# Tracing mutations in a minibinder against a nucleotidyl transferase domain protein

The target was a polymerase nucleotidyl transferase domain-containing protein from Natrialbaceae, possibly a single domain of it.

Target sequence: MRDTAPHGAAGSGPGTGGDADAADAFAERVRAEHGDAIRDLVVFGDAVRGDRDVHAEAEVLIVLEEEDEERERQLEALAETVGAEYGVVFSPYVLPADRVEKREEHPLLQRAFAEGRSYV

Starting 63-residue minibinder: SDPELDRKFAREPLRAYVIAVVRERMNGGGDEAEFRAVVEIVKADPELASRLPPHMAELIRRQ

Predicted complex (target, then binder):
């Protein structure tokens, strides 16, 4: 059984309410359109470019069951679509699971798994 | 493997910054000098250009 509606951050809270809504929307779309291919979707990062009027950025690690370049581009395009709707710029990092497992020491992956919130 | 992974991850922050700057410009705001700098960055990097939303890539091509 999975959680049905978490909107609080587990490791780092979104600085704006829009980030949480955007992450929920993106995760819902990914599950609907790619669900069988996704092992994990982890939203992390809360950096905001605070000195200018720049939309919030949300980093998202997407772990695929298998390497798939076409699906990666589709996921990137979907992130752009959802991000525009919510005023958020997603930074998607798409990797197959076997590469994540072989590179667990990579600093970005360490941050994602230590600070991020899984939506899958 | 590692060099390709590092290169891939390094590109995403730049892409996000470009999208944010161009989106501000399309909304009628933003810093003109910053927008022009972003245009030059994207024109120098066809792979980055290919990963932008099509309307933004077209706007940049016309600059």
């Amino acid at each position: 059984m999975r959680d049905t509606a978490p909107h609080g951050a587990a490791g780092s809270g979104p600085g704006t309410g829009g980030d949480a809504d955007a992450a929920d929307a993106f995760a819902e779309r990914v599950r609907a359109e790619h669900g069988d291919a996704i092992r994990d979707l982890v939203v992390f990062g809360d950096a905001v470019r605070g000195d200018r009027d720049v939309h919030a950025e949300a980093e998202v690690l997407i772990v695929l069951e298998e390497e798939d370049e076409e699906r990666e581009r589709q996921l990137e395009a979907l992130a752009e679509t959802v991000g525009a709707e919510y005023g958020v710029v997603f930074s998607p990092y798409v990797l197959p699971a076997d590469r994540v497992e072989k590179r667990e020491e990579h600093p970005l992956l360490q941050r994602a798994f230590a600070e991020g919130r899984s939506y899958v | 493997s590692d060099p390709e992974l590092d290169r891939k991850f390094a590109r995403e922050p730049l892409r996000a910054y470009v999208i944010a700057v161009v989106r501000e410009r399309m909304n009628g705001g933003g810093d003109e000098a910053e927008f022009r700098a972003v245009v030059e960055i994207v024109k120098a990097d066809p792979e980055l250009a290919s990963r932008l939303p099509p309307h933004m890539a077209e706007l940049i091509r016309r600059q």

The target site combined a helix bearing acidic Glu72, Glu76 and Glu80, a strand running from Phe90 to Leu95, and nearby residues including Val89, Arg99, Arg103 and His106. Every structure and binding outcome described here was computed rather than measured.

## Step 1: p.Arg23Thr

Arg23, in the binder's first helix, had no assignable contacts, because the starting design could not be placed reliably on the target. With threonine, the binder was predicted to be poorer. Placement remained uncertain, and the starting design stayed the current lead.

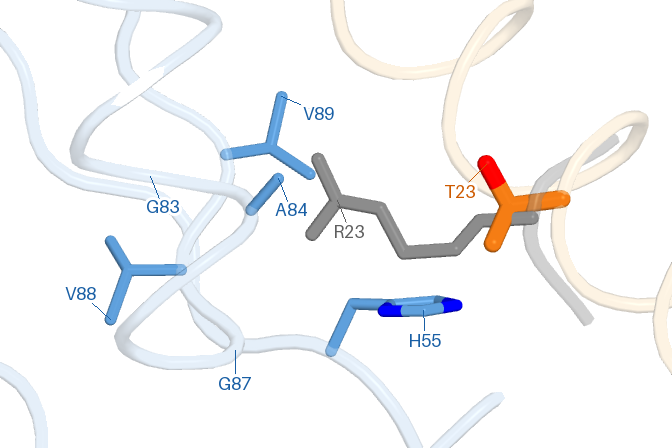
Binder p.Arg23Thr, old side chain gray and new orange, with target residues including Ala84, Val88 and Val89 in blue. In every panel, a dashed line is a polar contact in that particular model; a bond that most other predictions lack is treated as absent in the text.

## Step 2: p.Ser1Gln and p.Leu5Tyr

Neither the binder's terminal Ser1 nor its first-helix Leu5 had known partners. Predicted affinity fell for this pair, with no dependable pose to explain why.

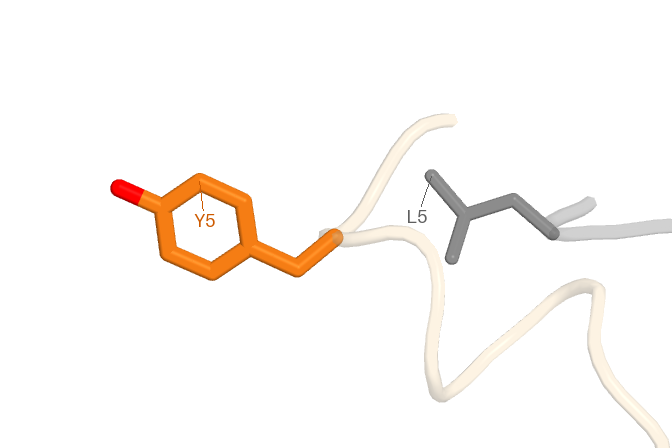
Binder p.Leu5Tyr, with no target residue near enough to draw.

## Step 3: p.Arg15Glu and p.Glu34Lys

These mutations reversed charges in the binder's first and second helices, where contacts were likewise unknown. Together they made a poorer predicted binder, still without a settled position.

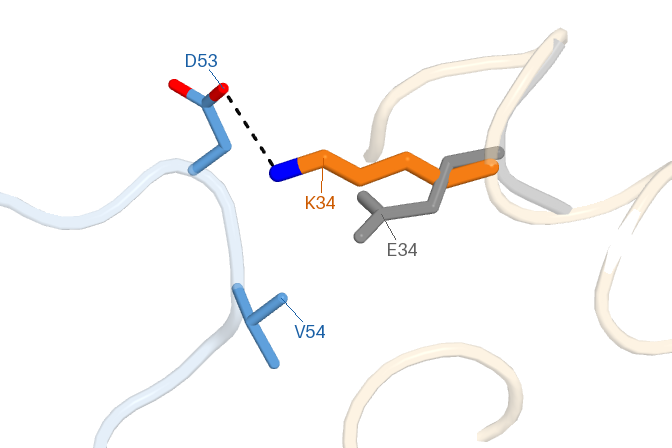
Binder p.Glu34Lys near target Asp53 and Val54.

## Step 4: p.Pro53Ser

Pro53 sat in a binder loop, its contacts undefined. The serine variant was predicted to bind far better and became the current lead. It took a defined pose, with Ser53 resting against target Glu80 and hydrogen-bonding to it through both side chain and backbone. Proline has neither a hydroxyl nor a backbone NH, so these donors plausibly helped anchor this design.

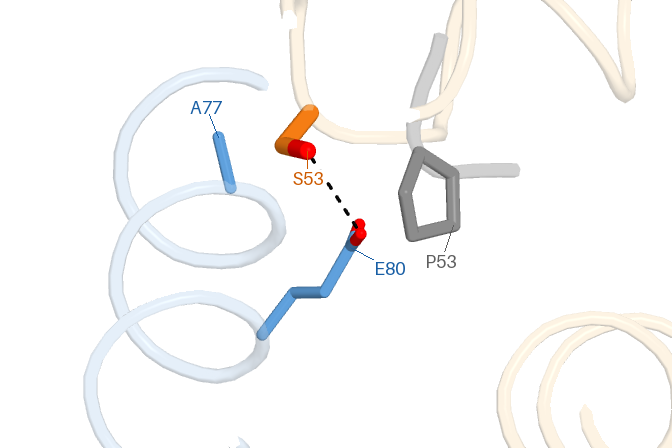
Binder p.Pro53Ser near target Ala77 and Glu80.

## Step 5: p.Glu12Gln

Glu12, in the binder's first helix, lay against target Ser91 and Tyr93. Predicted affinity rose, and the mutation joined Ser53 in the current lead. Gln12 hydrogen-bonded to target Glu76 and the Pro92 backbone while contacting Pro92 and Tyr93; binder Arg15 also reached Pro92. The amide probably helped by replacing a negative charge with a donor beside an acidic helix.

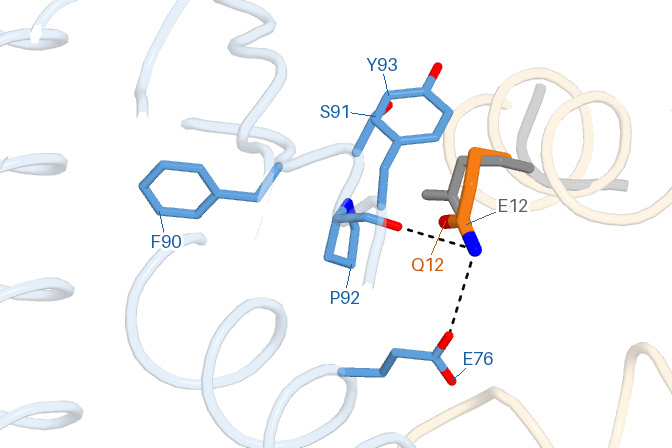
Binder p.Glu12Gln near target Glu76, Pro92 and Tyr93.

## Step 6: p.Ser53Pro

This reversion replaced the binder serine that hydrogen-bonded to target Glu80. It made a far poorer predicted binder. Pro53 touched Glu80 without those bonds, and binder Gln12 and Arg15 lost their hydrogen bonds to target Glu76. In this background, a new salt bridge from binder Arg23 to Glu80 apparently could not compensate.

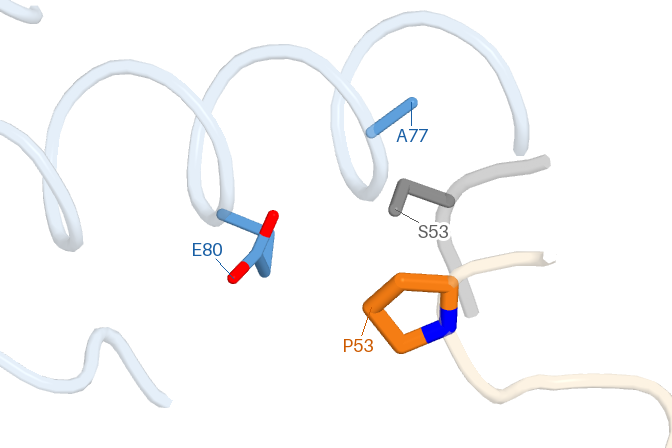
Binder p.Ser53Pro near target Ala77 and Glu80.

## Step 7: p.Ile19Phe and p.Ser53Pro

The binder's first-helix Ile19 rested on target Glu80 and Val89, while Ser53 bonded to that glutamate. The double mutant was predicted to bind far worse and had no reliable pose. Since Pro53 alone had retained one, the bulky phenylalanine probably added damage.

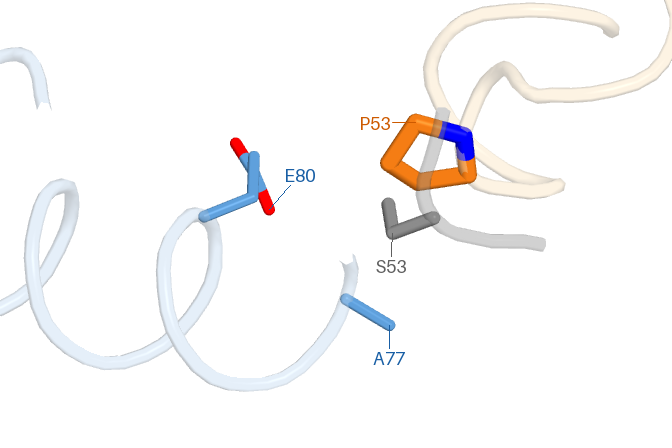
Binder p.Ser53Pro, one of the pair, near target Ala77 and Glu80.

## Step 8: p.Ala16Ser

Ala16, in the binder's first helix, grazed target Val89 and Ser91. Computed affinity fell with serine, although Ser16 hydrogen-bonded to Ser91 and binder Arg15 gained a salt bridge to target Glu80. Stripping water from the hydroxyl may have cost more than these contacts repaid.

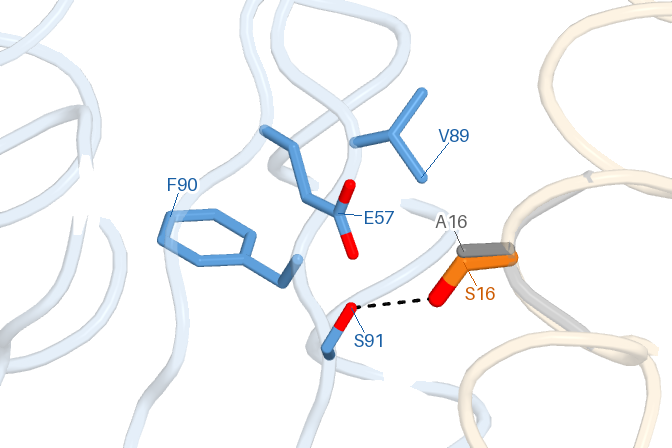
Binder p.Ala16Ser near target Val89 and Ser91.

## Step 9: p.Ile19Phe

Binder Ile19, the neighbour of target Glu80 and Val89, now changed alone. Phenylalanine made the binder far poorer in prediction, with no dependable placement. The rigid ring probably did not fit the space isoleucine occupied.

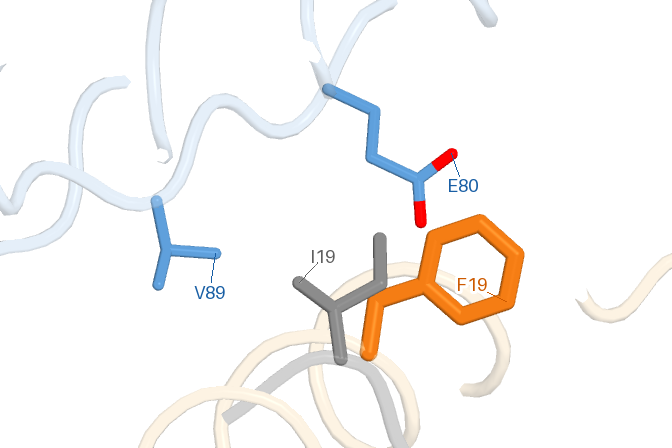
Binder p.Ile19Phe near target Glu80 and Val89.

## Step 10: p.Ala16Pro

Binder Ala16 made only light contact with target Val89 and Ser91. With proline, the design was expected to bind far worse, and its pose became uncertain. Proline cannot donate a helical backbone hydrogen bond and may have distorted this stretch.

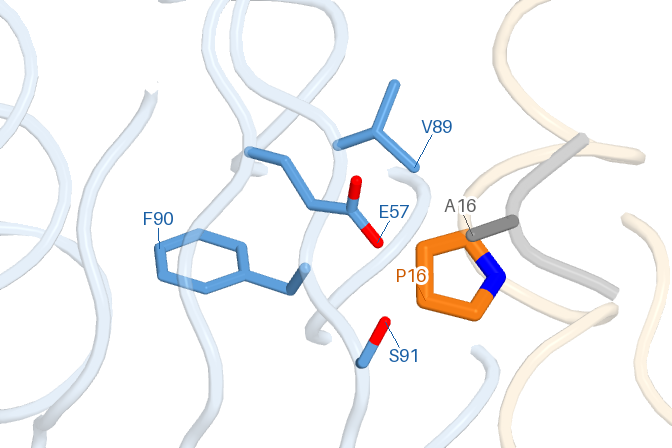
Binder p.Ala16Pro near target Val89 and Ser91.

## Step 11: p.Glu34Trp and p.Ser53Tyr

Binder Glu34 formed a salt bridge with target Arg52, and binder Ser53 bonded to target Glu80. Predicted affinity fell sharply, and no trustworthy pose remained. Lost polar contacts or added aromatic bulk could have been responsible, at either position.

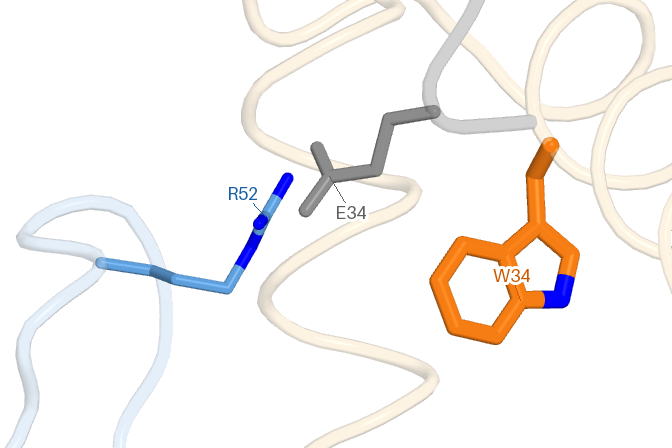
Binder p.Glu34Trp near target Arg52.

## Step 12: p.Ala20Ser

Ala20, in the binder's first helix, sat against target His55. Serine gave a roughly equivalent predicted binder and was not kept. Ser20 just brushed target Val89, suggesting that either small side chain could be accommodated.

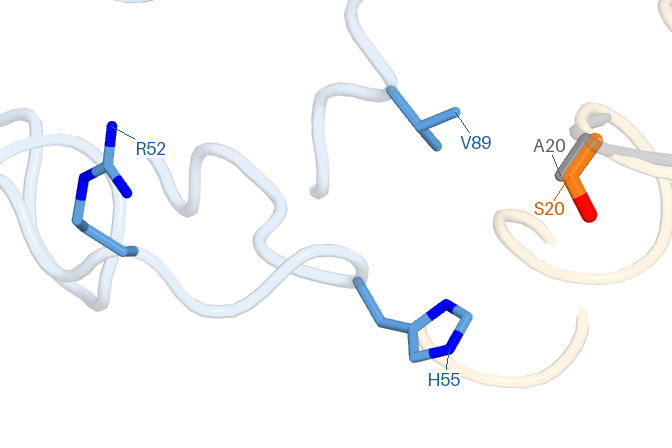
Binder p.Ala20Ser near target Arg52, His55 and Val89.

## Step 13: p.Asp6Tyr and p.Glu34Trp

The binder's first-helix Asp6 hydrogen-bonded to target His106, while its Glu34 paired with target Arg52. This variant was predicted to bind far worse and could not be placed reliably. Both variants containing Trp34 had now lost their pose, but neither isolated its effect.

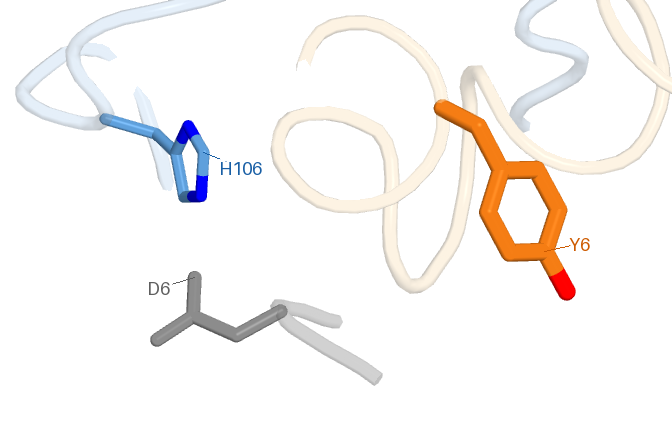
Binder p.Asp6Tyr near target His106.

## Step 14: p.Val18Ser

Val18, in the binder's first helix, had no consistent target contact. Modelled affinity fell with serine, which had none either. Contacts did not explain this; valine may have supported the binder's own hydrophobic core.

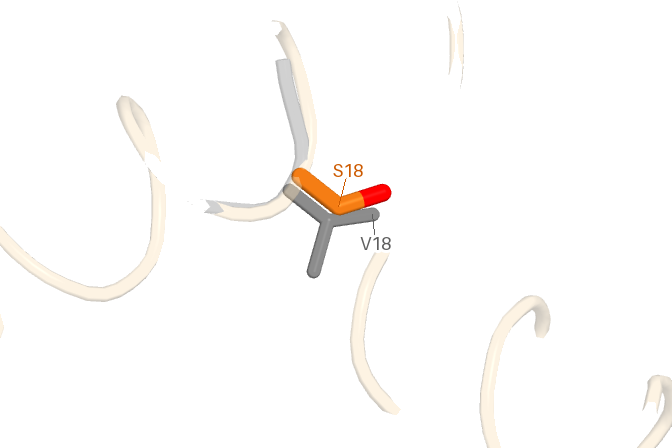
Binder p.Val18Ser, with no target residue near enough to draw.

## Step 15: p.Tyr17Asp

Tyr17, also in the binder's first helix, only skimmed target Arg52. Aspartate made a far poorer predicted binder with no settled pose. So slight a contact hardly explained the loss; perhaps the ring stabilised the binder, or the added charge was unfavourable.

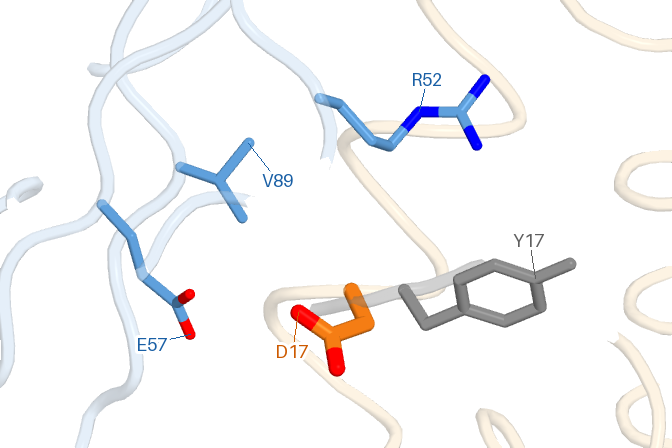
Binder p.Tyr17Asp near target Arg52, Glu57 and Val89.

## Step 16: p.Arg15His

Binder Arg15 lay against target Glu76 and Pro92 and hydrogen-bonded to the Glu76 backbone. The histidine variant was predicted to bind far worse. His15 made no lasting contact, and binder Asp2, Leu5 and Lys8 lost interactions with target Arg103, His106 and Leu95, respectively. Histidine was probably too short, loosening the helix's seating.

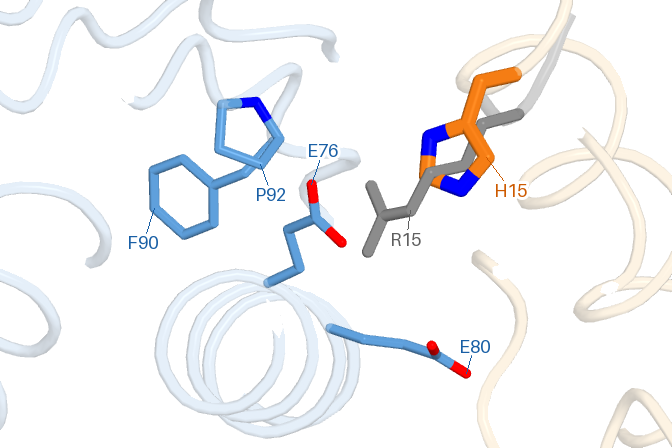
Binder p.Arg15His near target Glu76, Glu80 and Pro92.

## Step 17: p.Ser50Gln and p.Leu52His

Ser50, in the binder's third helix, hydrogen-bonded to target Arg73, while Leu52 in the following loop grazed target Glu80. Predicted affinity dropped steeply. Gln50 scarcely reached Arg73, although His52 contacted and hydrogen-bonded to Glu80. Losing either the serine's bond or the leucine's hydrophobic bulk may have outweighed that gain.

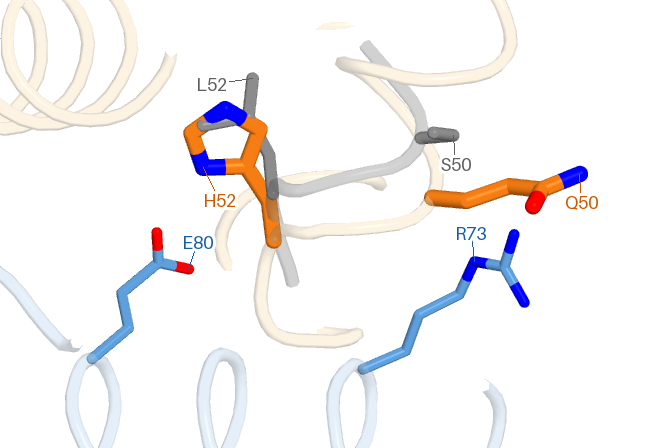
Binder p.Ser50Gln and p.Leu52His near target Arg73 and Glu80.

## Step 18: p.Pro13Arg and p.Ser53Pro

The binder's first-helix Pro13 lightly touched target Tyr93, and its Ser53 bonded to target Glu80. The pair made a better predicted binder, which became the current lead. Arg13 lay against Tyr93 and Pro53 against Glu80. Binder Ala16 settled onto target Ser91 and binder Arg23 formed a salt bridge to Glu80, while binder Arg15 and Ile19 gave up some contacts.

Pro53 alone had fared far worse in step 6 despite the same salt bridge, so the difference lay with p.Pro13Arg. Arginine probably offered more surface to the aromatic ring, and removing proline may have steadied the helix.

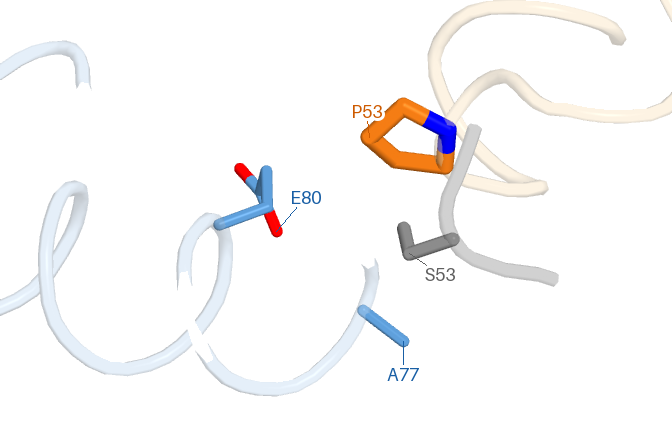
Binder p.Ser53Pro, one of the pair, near target Ala77 and Glu80.

## Step 19: p.Gln12Leu

Binder Gln12 hydrogen-bonded to target Glu76 and contacted Pro92 and Tyr93. With leucine, the design was predicted to bind far worse than the current lead. Leu12 retained only the Tyr93 contact, suggesting that hydrophobic packing could not replace the amide's bond.

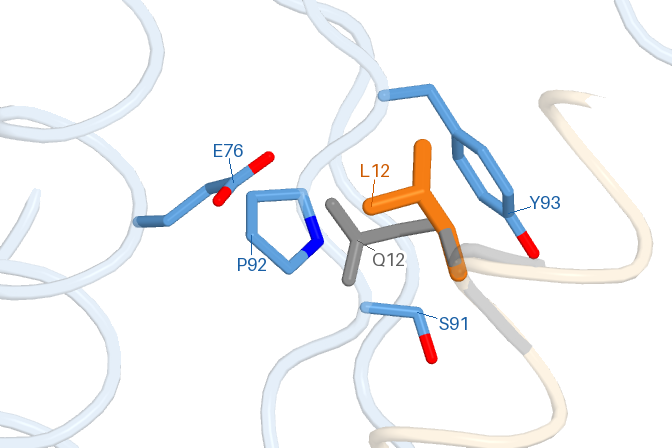
Binder p.Gln12Leu near target Glu76, Pro92 and Tyr93.

## What this target wants from a binder

The best design came from step 18 and was predicted to bind far better than the start, with a confidently modelled interface. It carried p.Glu12Gln and p.Pro13Arg, position 53 having returned to proline.

Final sequence: SDPELDRKFARQRLRAYVIAVVRERMNGGGDEAEFRAVVEIVKADPELASRLPPHMAELIRRQ

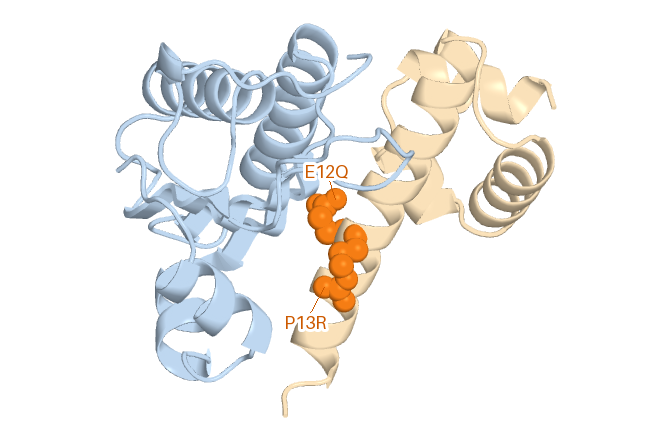
The final complex, with the target pale blue, the binder pale orange, and p.Glu12Gln and p.Pro13Arg as orange spheres.

The predictions favoured an interface carried by the binder's first helix. They preferred a neutral hydrogen-bond donor, glutamine, at position 12 facing target Glu76; arginine at 13 against target Tyr93; small, nonpolar alanine at 16 over target Ser91; and aliphatic isoleucine at 19 beside target Glu80. Position 20 accepted alanine or serine. At 53, serine beat proline while Pro13 remained, but it was never tested alongside Arg13.

In the final model, binder Leu5 and Phe9 covered the patch around target Leu95 and His106. Binder Asp2 and Glu4 met the target's Arg99/Arg103 patch, while binder Lys8, Arg23 and Arg51 paired with its acidic helix. Most of these positions were not tested individually.

The predictions argued against glutamate or leucine at binder position 12, histidine at 15, serine or proline at 16, and phenylalanine at 19. They also favoured keeping Tyr17 and Val18, despite their having little or no contact with the target.